Mutations in a minibinder against a universal stress protein

The target was a universal stress protein from Pseudomonadota.

Target sequence: MPDRAVKQPILVPVDFSVASEAALLKAFELAECLKVRVVVLHVVHDPVDMPGYYTNMVKKKRFARMQDAARVMLDDFIKKFRKKHSTRKRLKRAERILVIGLPVTRILQVAEKIDASMVIMGSKGMTGFRHLMLGSVAERVVQLSPQPVLVVKAPAEEKEGASNESQGSAKDA

Starting binder sequence: EETLEELVKLFGLDDYPVEVFLFNIDSDDHEPDYVFHARKGKDGKLRKKLRRREGKPETFDEDDLEDYDIFLLVDFDDPDD

Here is the predicted structure of the unmutated complex.
Amino acid sequence: MPDRAVKQPILVPVDFSVASEAALLKAFELAECLKVRVVVLHVVHDPVDMPGYYTNMVKKKRFARMQDAARVMLDDFIKKFRKKHSTRKRLKRAERILVIGLPVTRILQVAEKIDASMVIMGSKGMTGFRHLMLGSVAERVVQLSPQPVLVVKAPAEEKEGASNESQGSAKDA
Amino acid sequence: EETLEELVKLFGLDDYPVEVFLFNIDSDDHEPDYVFHARKGKDGKLRKKLRRREGKPETFDEDDLEDYDIFLLVDFDDPDD
Repeated sequence: MPDRAVKQPILVPVDFSVASEAALLKAFELAECLKVRVVVLHVVHDPVDMPGYYTNMVKKKRFARMQDAARVMLDDFIKKFRKKHSTRKRLKRAERILVIGLPVTRILQVAEKIDASMVIMGSKGMTGFRHLMLGSVAERVVQLSPQPVLVVKAPAEEKEGASNESQGSAKDA
Repeated sequence: EETLEELVKLFGLDDYPVEVFLFNIDSDDHEPDYVFHARKGKDGKLRKKLRRREGKPETFDEDDLEDYDIFLLVDFDDPDD
């Protein structure tokens, strides 16, 4: 097998949102073209407004550490992603890294340590803010990262062409 | 195995405590088949331990890795800082 596991992988921070799902999908498309690996990163950070977020999302009570619950959540995210996008083989070759800490700090730190060629991330996280502004994590990573950063928007719910008939008059020759 | 240790070293993560989890990609129970622990001791020597789920082979090759999702849990915390 070719030994390309360390050649400047694409780093994809995920927070289990639809925007991070879209970012991961885009990362696999680019990684195939660039012939590099994808590294999926989740930063374990219990949100201030949702204490116990990770443990509440995992029904099993044997997890004493927040990172153990997060690991199960990431595994579940990856398995759902694989089924939804039929990416079983490519996703199997992607590494998954979990770290504990503040998202921006750890994203920058991991990107440096693995010598990432770029960071690909969603435009917003689990907060669900409108697309009028970039999520706070993405904004700061774009500002602070020395690597190229690609921000991927979640798929828009585009309602058909119900509003496009205004151009029909241009067609009557 | 040594392949997992090489993976940790290749990412430059061998200076930190790392747990590597291998999950079968077809498994529904979220229990890893293998867990590899690596940590540098106070003397700078890498201490390693591989735990396997009962009924799993003691060794596997690179082709067997294709059946697994690999997770690394890295602890960047400095105990004194």

All structures and binding outcomes described here were computed rather than measured.

The first trial changed Val74 to His in the binder's fourth strand and was predicted to weaken binding. The backbone of Val74 had hydrogen-bonded to that of target Leu98, helping to pair a binder strand with a target strand. The variant could not be placed reliably on the target. Valine's branched side chain favors an extended backbone, so histidine may have supported the pairing less well. The starting design remained the current lead.

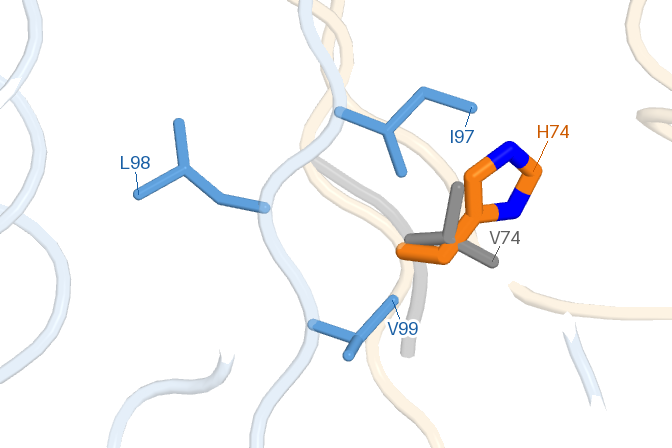
Val74 to His near target Ile97, Leu98 and Val99, with the old side chain gray, the new one orange and target residues blue. These views use one predicted model apiece and draw its polar contacts as dashes; the discussion ignores those that don't recur across predictions.

The second trial combined Glu66 to Leu, Ile70 to Glu and Phe76 to Asp, for a large predicted loss. Binder Glu66 had only grazed target Lys92, but Ile70 had paired with the backbone of target Arg96, and the loop residue Phe76 had rested against target Val99, Arg106, Gln109 and Val110. No dependable complex emerged. Replacing that ring with a small charged group was a plausible cause, though the mutations were not separated.

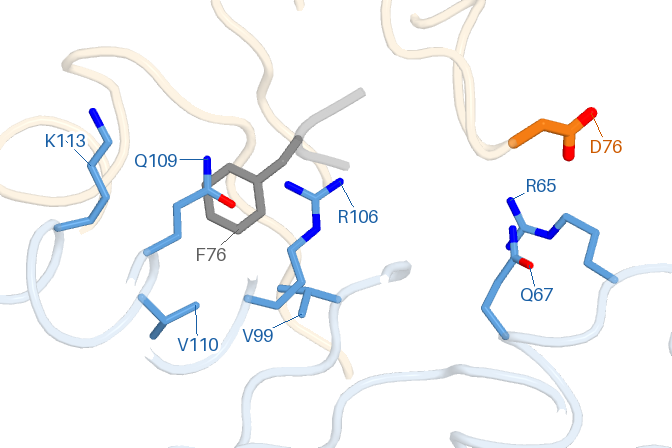
Phe76 to Asp, overlaid on the earlier design's pose, with target Val99, Arg106, Gln109 and Val110.

Leu13 to Tyr, Phe21 to Ala and Asp69 to Glu made up the third trial, which came out behind in the prediction. Binder Leu13 had been marginal to the interface, whereas Phe21 had lain against target Arg71 and Asp69 had formed salt bridges with target Arg82 and Arg96. The new arrangement was uncertain. Alanine removed a ring suited to packing along arginine, and the longer glutamate may have misplaced the charge.

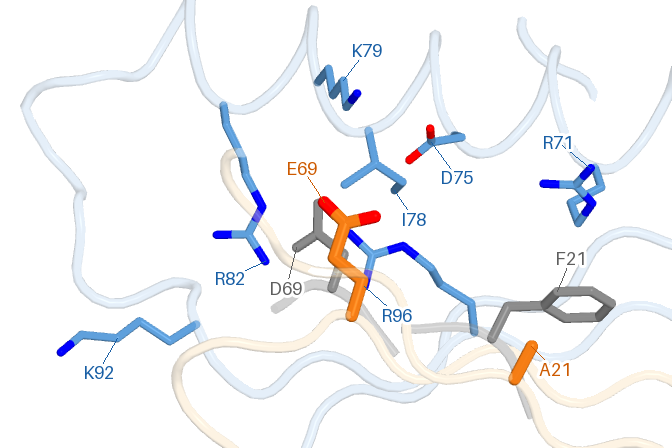
Asp69 to Glu and Phe21 to Ala, with target Arg71, Asp75, Arg82 and Arg96.

In the fourth trial, Asp26 to Glu left predicted binding about the same. This binder loop residue had just brushed target Arg88, and glutamate made no lasting contact. With the charge preserved and so little contact at stake, there was probably little to lose.

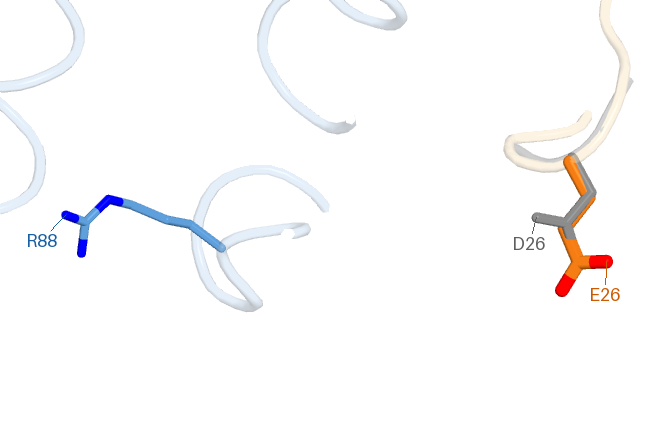
Asp26 to Glu beside target Arg88.

The fifth trial, Phe11 to Met in the binder's first helix, came out level in the prediction. The ring had packed against target Val39, Glu95 and Ile114, while methionine settled against target Ile97 instead. A flexible nonpolar side chain apparently traded one hydrophobic contact for another of similar worth.

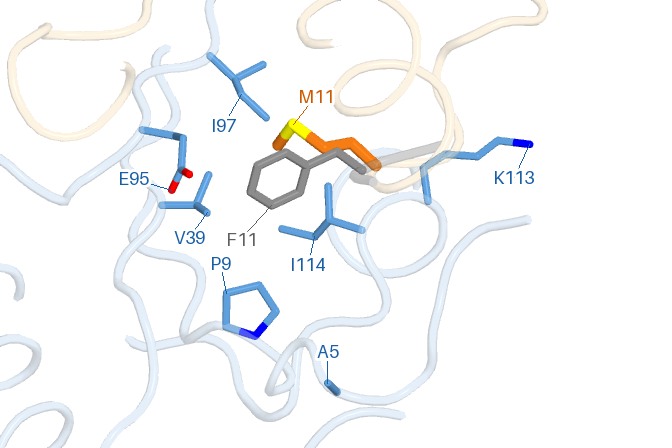
Phe11 to Met among target Val39, Glu95, Ile97 and Ile114.

The sixth trial paired Glu66 to Asp with Leu73 to Phe and brought no appreciable predicted change. Binder Leu73, on the fourth strand, had touched target Gln67 and Leu98. Phenylalanine kept these and also reached target Val99 and Ile100, while binder Asp66 sat more closely against target Lys92. The added contact did not translate into an advantage.

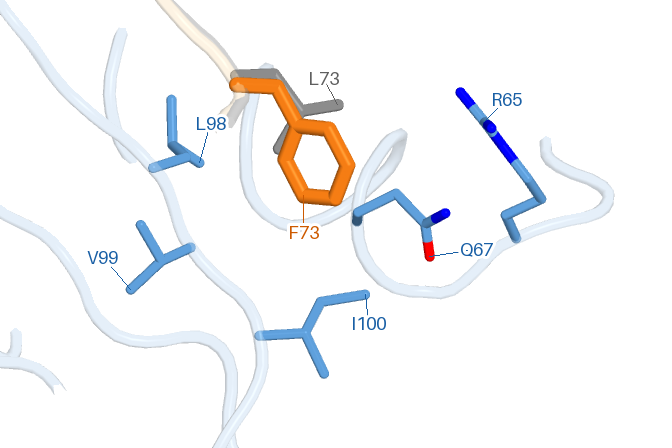
Leu73 to Phe with target Gln67, Leu98, Val99 and Ile100.

The seventh trial changed Asn24 to Leu in the binder's first strand and was predicted to diminish binding. Asparagine had made only glancing contact with target Lys79, and the variant had no trustworthy placement. The contacts did not explain this result.

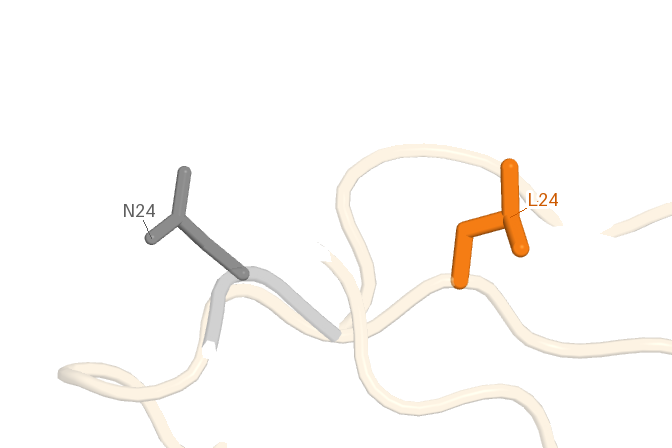
Asn24 to Leu, overlaid on the earlier design's pose, with no target residue near enough to draw.

Asp67 to Glu and Leu73 to Trp, in the eighth trial, were predicted to bind about as well as the current lead. Binder position 67 stayed clear of the target. Tryptophan retained target Gln67 and Leu98 and added Val44 and Ile100, and binder Glu19 gained a hydrogen bond to target Gln67. However, binder Phe23 and His30 lost their packing against target Asp75 and Asp76, respectively, so gains and losses may have cancelled.

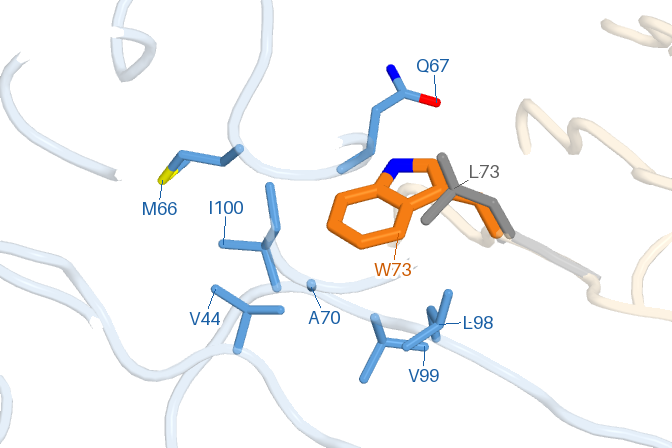
Leu73 to Trp with target Val44, Gln67, Leu98 and Ile100.

The ninth trial, Glu62 to Met with Val74 to Leu, gave a predicted loss. Glu62, in the binder's second helix, had no persistent target contact, while Val74 had paired with target Leu98. The variant's binding position was unresolved. Like histidine earlier, leucine lacks valine's branch next to the backbone, which suggested a preference for a compact strand-forming residue, although Met62 could also have contributed.

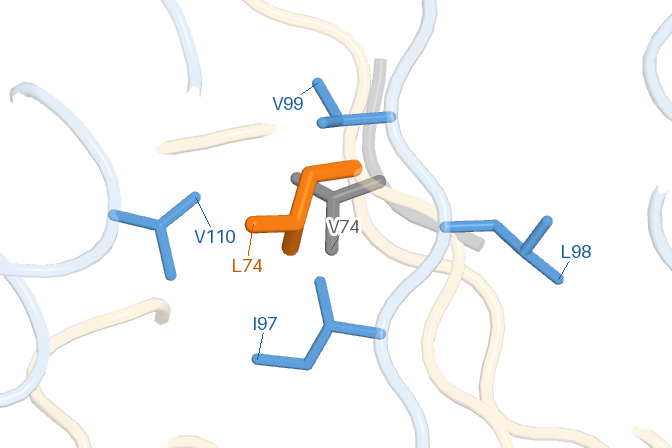
Val74 to Leu near target Ile97, Leu98, Val99 and Val110.

The tenth trial introduced Phe11 to Tyr, Glu19 to Pro and Glu66 to Asn, and it fell behind in the prediction. The new contacts could not be read with confidence. Glu19, in the binder's first strand, had formed a salt bridge with target Arg65. Proline removed that charge and generally fits strands poorly, making it a reasonable suspect, but its effect was not isolated.

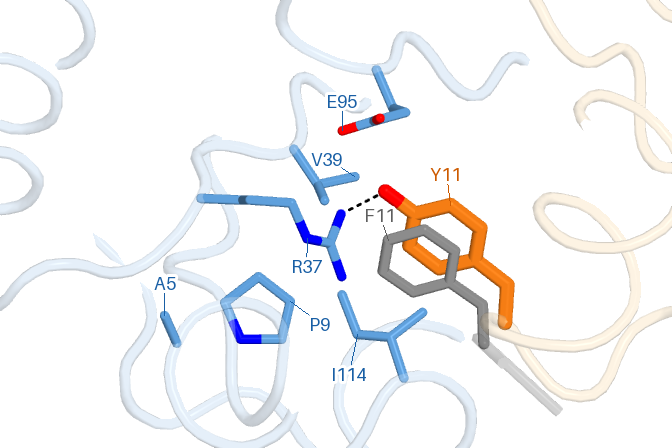
Phe11 to Tyr with target Arg37, Val39, Glu95 and Ile114.

In the eleventh trial, Phe11 to Tyr, His30 to Asp and Leu72 to Met left predicted binding essentially unchanged. Binder Tyr11 lay against target Val6, Val39 and Ile114. Met72 preserved the backbone bonds to target Arg96 and Leu98 and added packing against Ile97. Binder His30 had contacted target Val72, Asp75 and Asp76, but aspartate only skimmed target Arg71, perhaps repelled by the acidic pair. Opposing effects may have balanced.

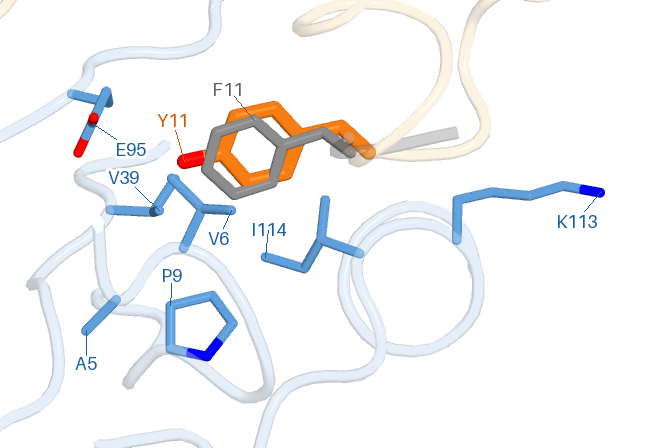
Phe11 to Tyr with target Val6, Val39, Glu95 and Ile114.

The twelfth trial, His30 to Asn with Phe71 to Asp, was a predicted tie. Binder Asn30 stayed against target Val72 and hydrogen-bonded to Asp75 and Asp76. Binder Phe71 had touched target Leu74, Asp75, Arg96 and Leu98; aspartate kept Arg96 and Leu98 and formed a salt bridge with the arginine. Polar bonds may have compensated for the lost packing. The starting design was still the current lead, with no mutation carried forward.

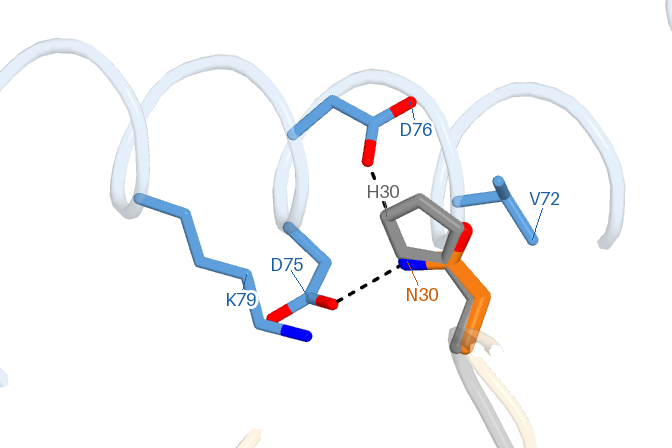
His30 to Asn beside target Val72, Asp75, Asp76 and Lys79.

The thirteenth trial combined Glu1 to His, Phe23 to Tyr and Phe71 to Leu and was predicted to boost binding. On the binder's first strand, Tyr23 kept the ring's packing against target Arg71 and Asp75 and added a hydrogen bond to Arg71. Binder Leu71 rested against target Arg71 and Arg96, giving up the other contacts of phenylalanine, while position 1 stayed off the interface. A ring with a hydroxyl plausibly suited this charged target helix, though no single mutation could be credited. This variant became the current lead.

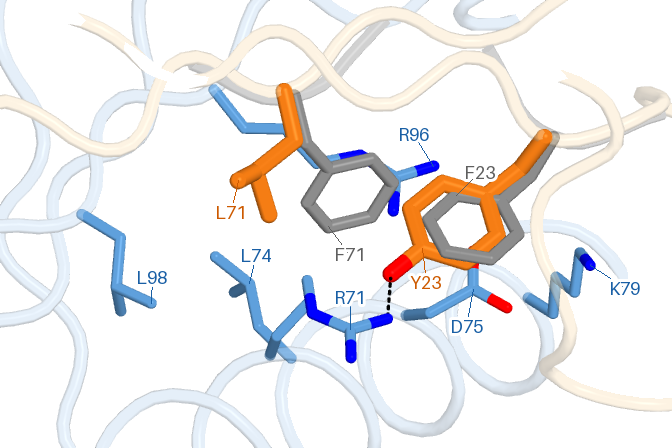
Phe71 to Leu and Phe23 to Tyr, with target Arg71, Leu74, Asp75, Arg96 and Leu98.

Leu10 to Gln and Phe76 to Gly, in the fourteenth trial, came out far behind the current lead in the prediction. Binder Leu10 had made no stable contact, and glutamine scarcely reached target Arg37. Binder Phe76 had covered target Val99, Arg106 and Val110, whereas glycine retained only a faint touch on Arg106. Together with the second trial, this pointed to the ring as a hydrophobic anchor, although both trials included other mutations.

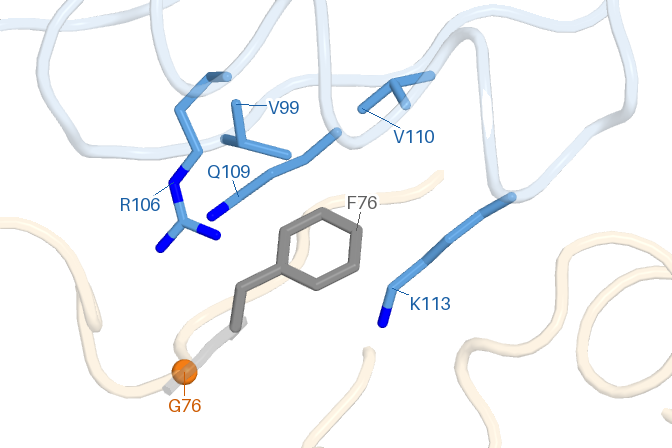
Phe76 to Gly with target Val99, Arg106, Gln109 and Val110.

The fifteenth trial joined Phe11 to Tyr with Arg52 to Pro, for a predicted gain. In the current lead, Phe11 had touched target Val39 and Glu95. Tyrosine kept both, reached target Ile114 and hydrogen-bonded to Glu95. Binder Glu2 also gained a salt bridge with target Arg37, and binder Leu10 met target Lys7. Position 52, in the binder's third strand, had no steady contact before or after. Tyrosine seemed suited to this partly polar patch, but its earlier appearances had brought no gain, so Pro52 or the surrounding sequence may have mattered. Both mutations entered the current lead.

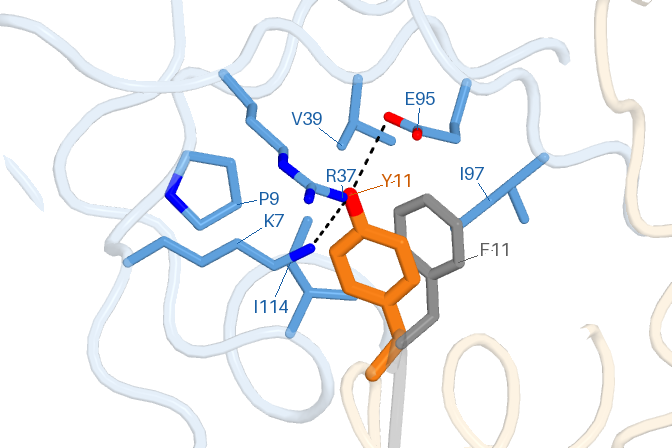
Phe11 to Tyr with target Lys7, Arg37, Val39, Glu95 and Ile114.

The sixteenth trial changed Ala38 to Ile in the binder's second strand and was predicted to strengthen binding. Neither side chain made a sustained target contact. Elsewhere, binder Asn24 gained a backbone hydrogen bond to target Lys79, while Tyr23 lost its packing against target Arg71 but kept the hydrogen bond. These shifts did not clearly explain the gain; isoleucine, which favors strands, may have steadied the binder's own sheet. The mutation was kept.

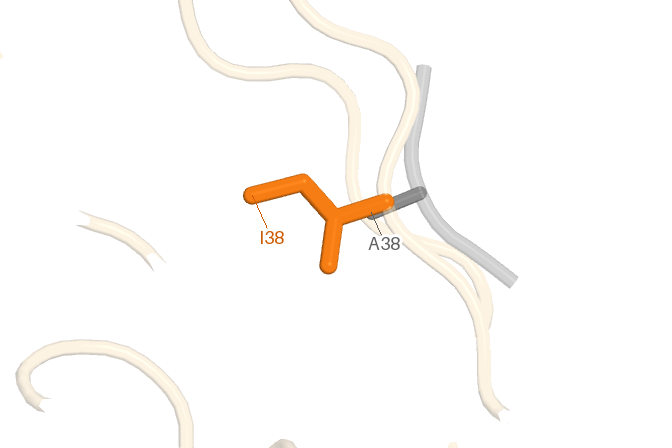
Ala38 to Ile, with no target residue near enough to draw.

That variant was the best overall and came out far ahead of the start in the prediction. It carried Glu1 to His, Phe11 to Tyr, Phe23 to Tyr, Ala38 to Ile, Arg52 to Pro and Phe71 to Leu, and its interface was modelled with confidence.

Final binder sequence: HETLEELVKLYGLDDYPVEVFLYNIDSDDHEPDYVFHIRKGKDGKLRKKLRPREGKPETFDEDDLEDYDILLLVDFDDPDD

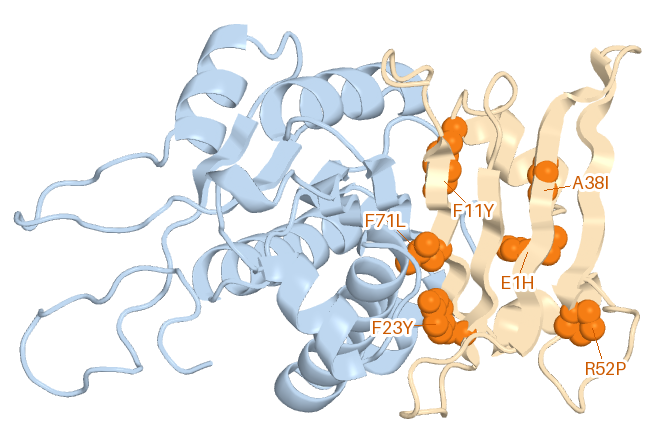
The whole final complex, with the target pale blue, the binder pale orange and side chains that differ from the start as orange spheres.

Against this target, the predictions favored a binder strand whose residues 70, 72 and 74 paired with the backbone of target Arg96 and Leu98, with valine at 74. Just beyond it, they favored a large hydrophobic ring, binder Phe76, over target Val99, Arg106 and Val110. The best design placed binder Tyr11 by target Val39, Glu95 and Ile114, and binder Phe21 and Tyr23 along the target helix bearing Arg71 and Asp75, with the tyrosines supplying both packing and hydrogen bonds. Acidic binder residues met the target's arginines: Glu2 with Arg37, Glu19 with Arg65, Asp26 with Arg88, and Asp69 with Arg82 and Arg96.

Binder position 71 did not need a ring, larger residues at 73 brought no predicted advantage, and histidine or asparagine at 30 maintained hydrogen bonding to the target's acidic helix surface. Away from the interface, isoleucine was favored over alanine at 38. The predictions argued against small or charged replacements for Phe76, histidine or leucine at 74, and leucine at 24. Less certainly, since each appeared in just one combined trial, they also disfavored proline at 19, alanine at 21 and glutamate at 69 or 70.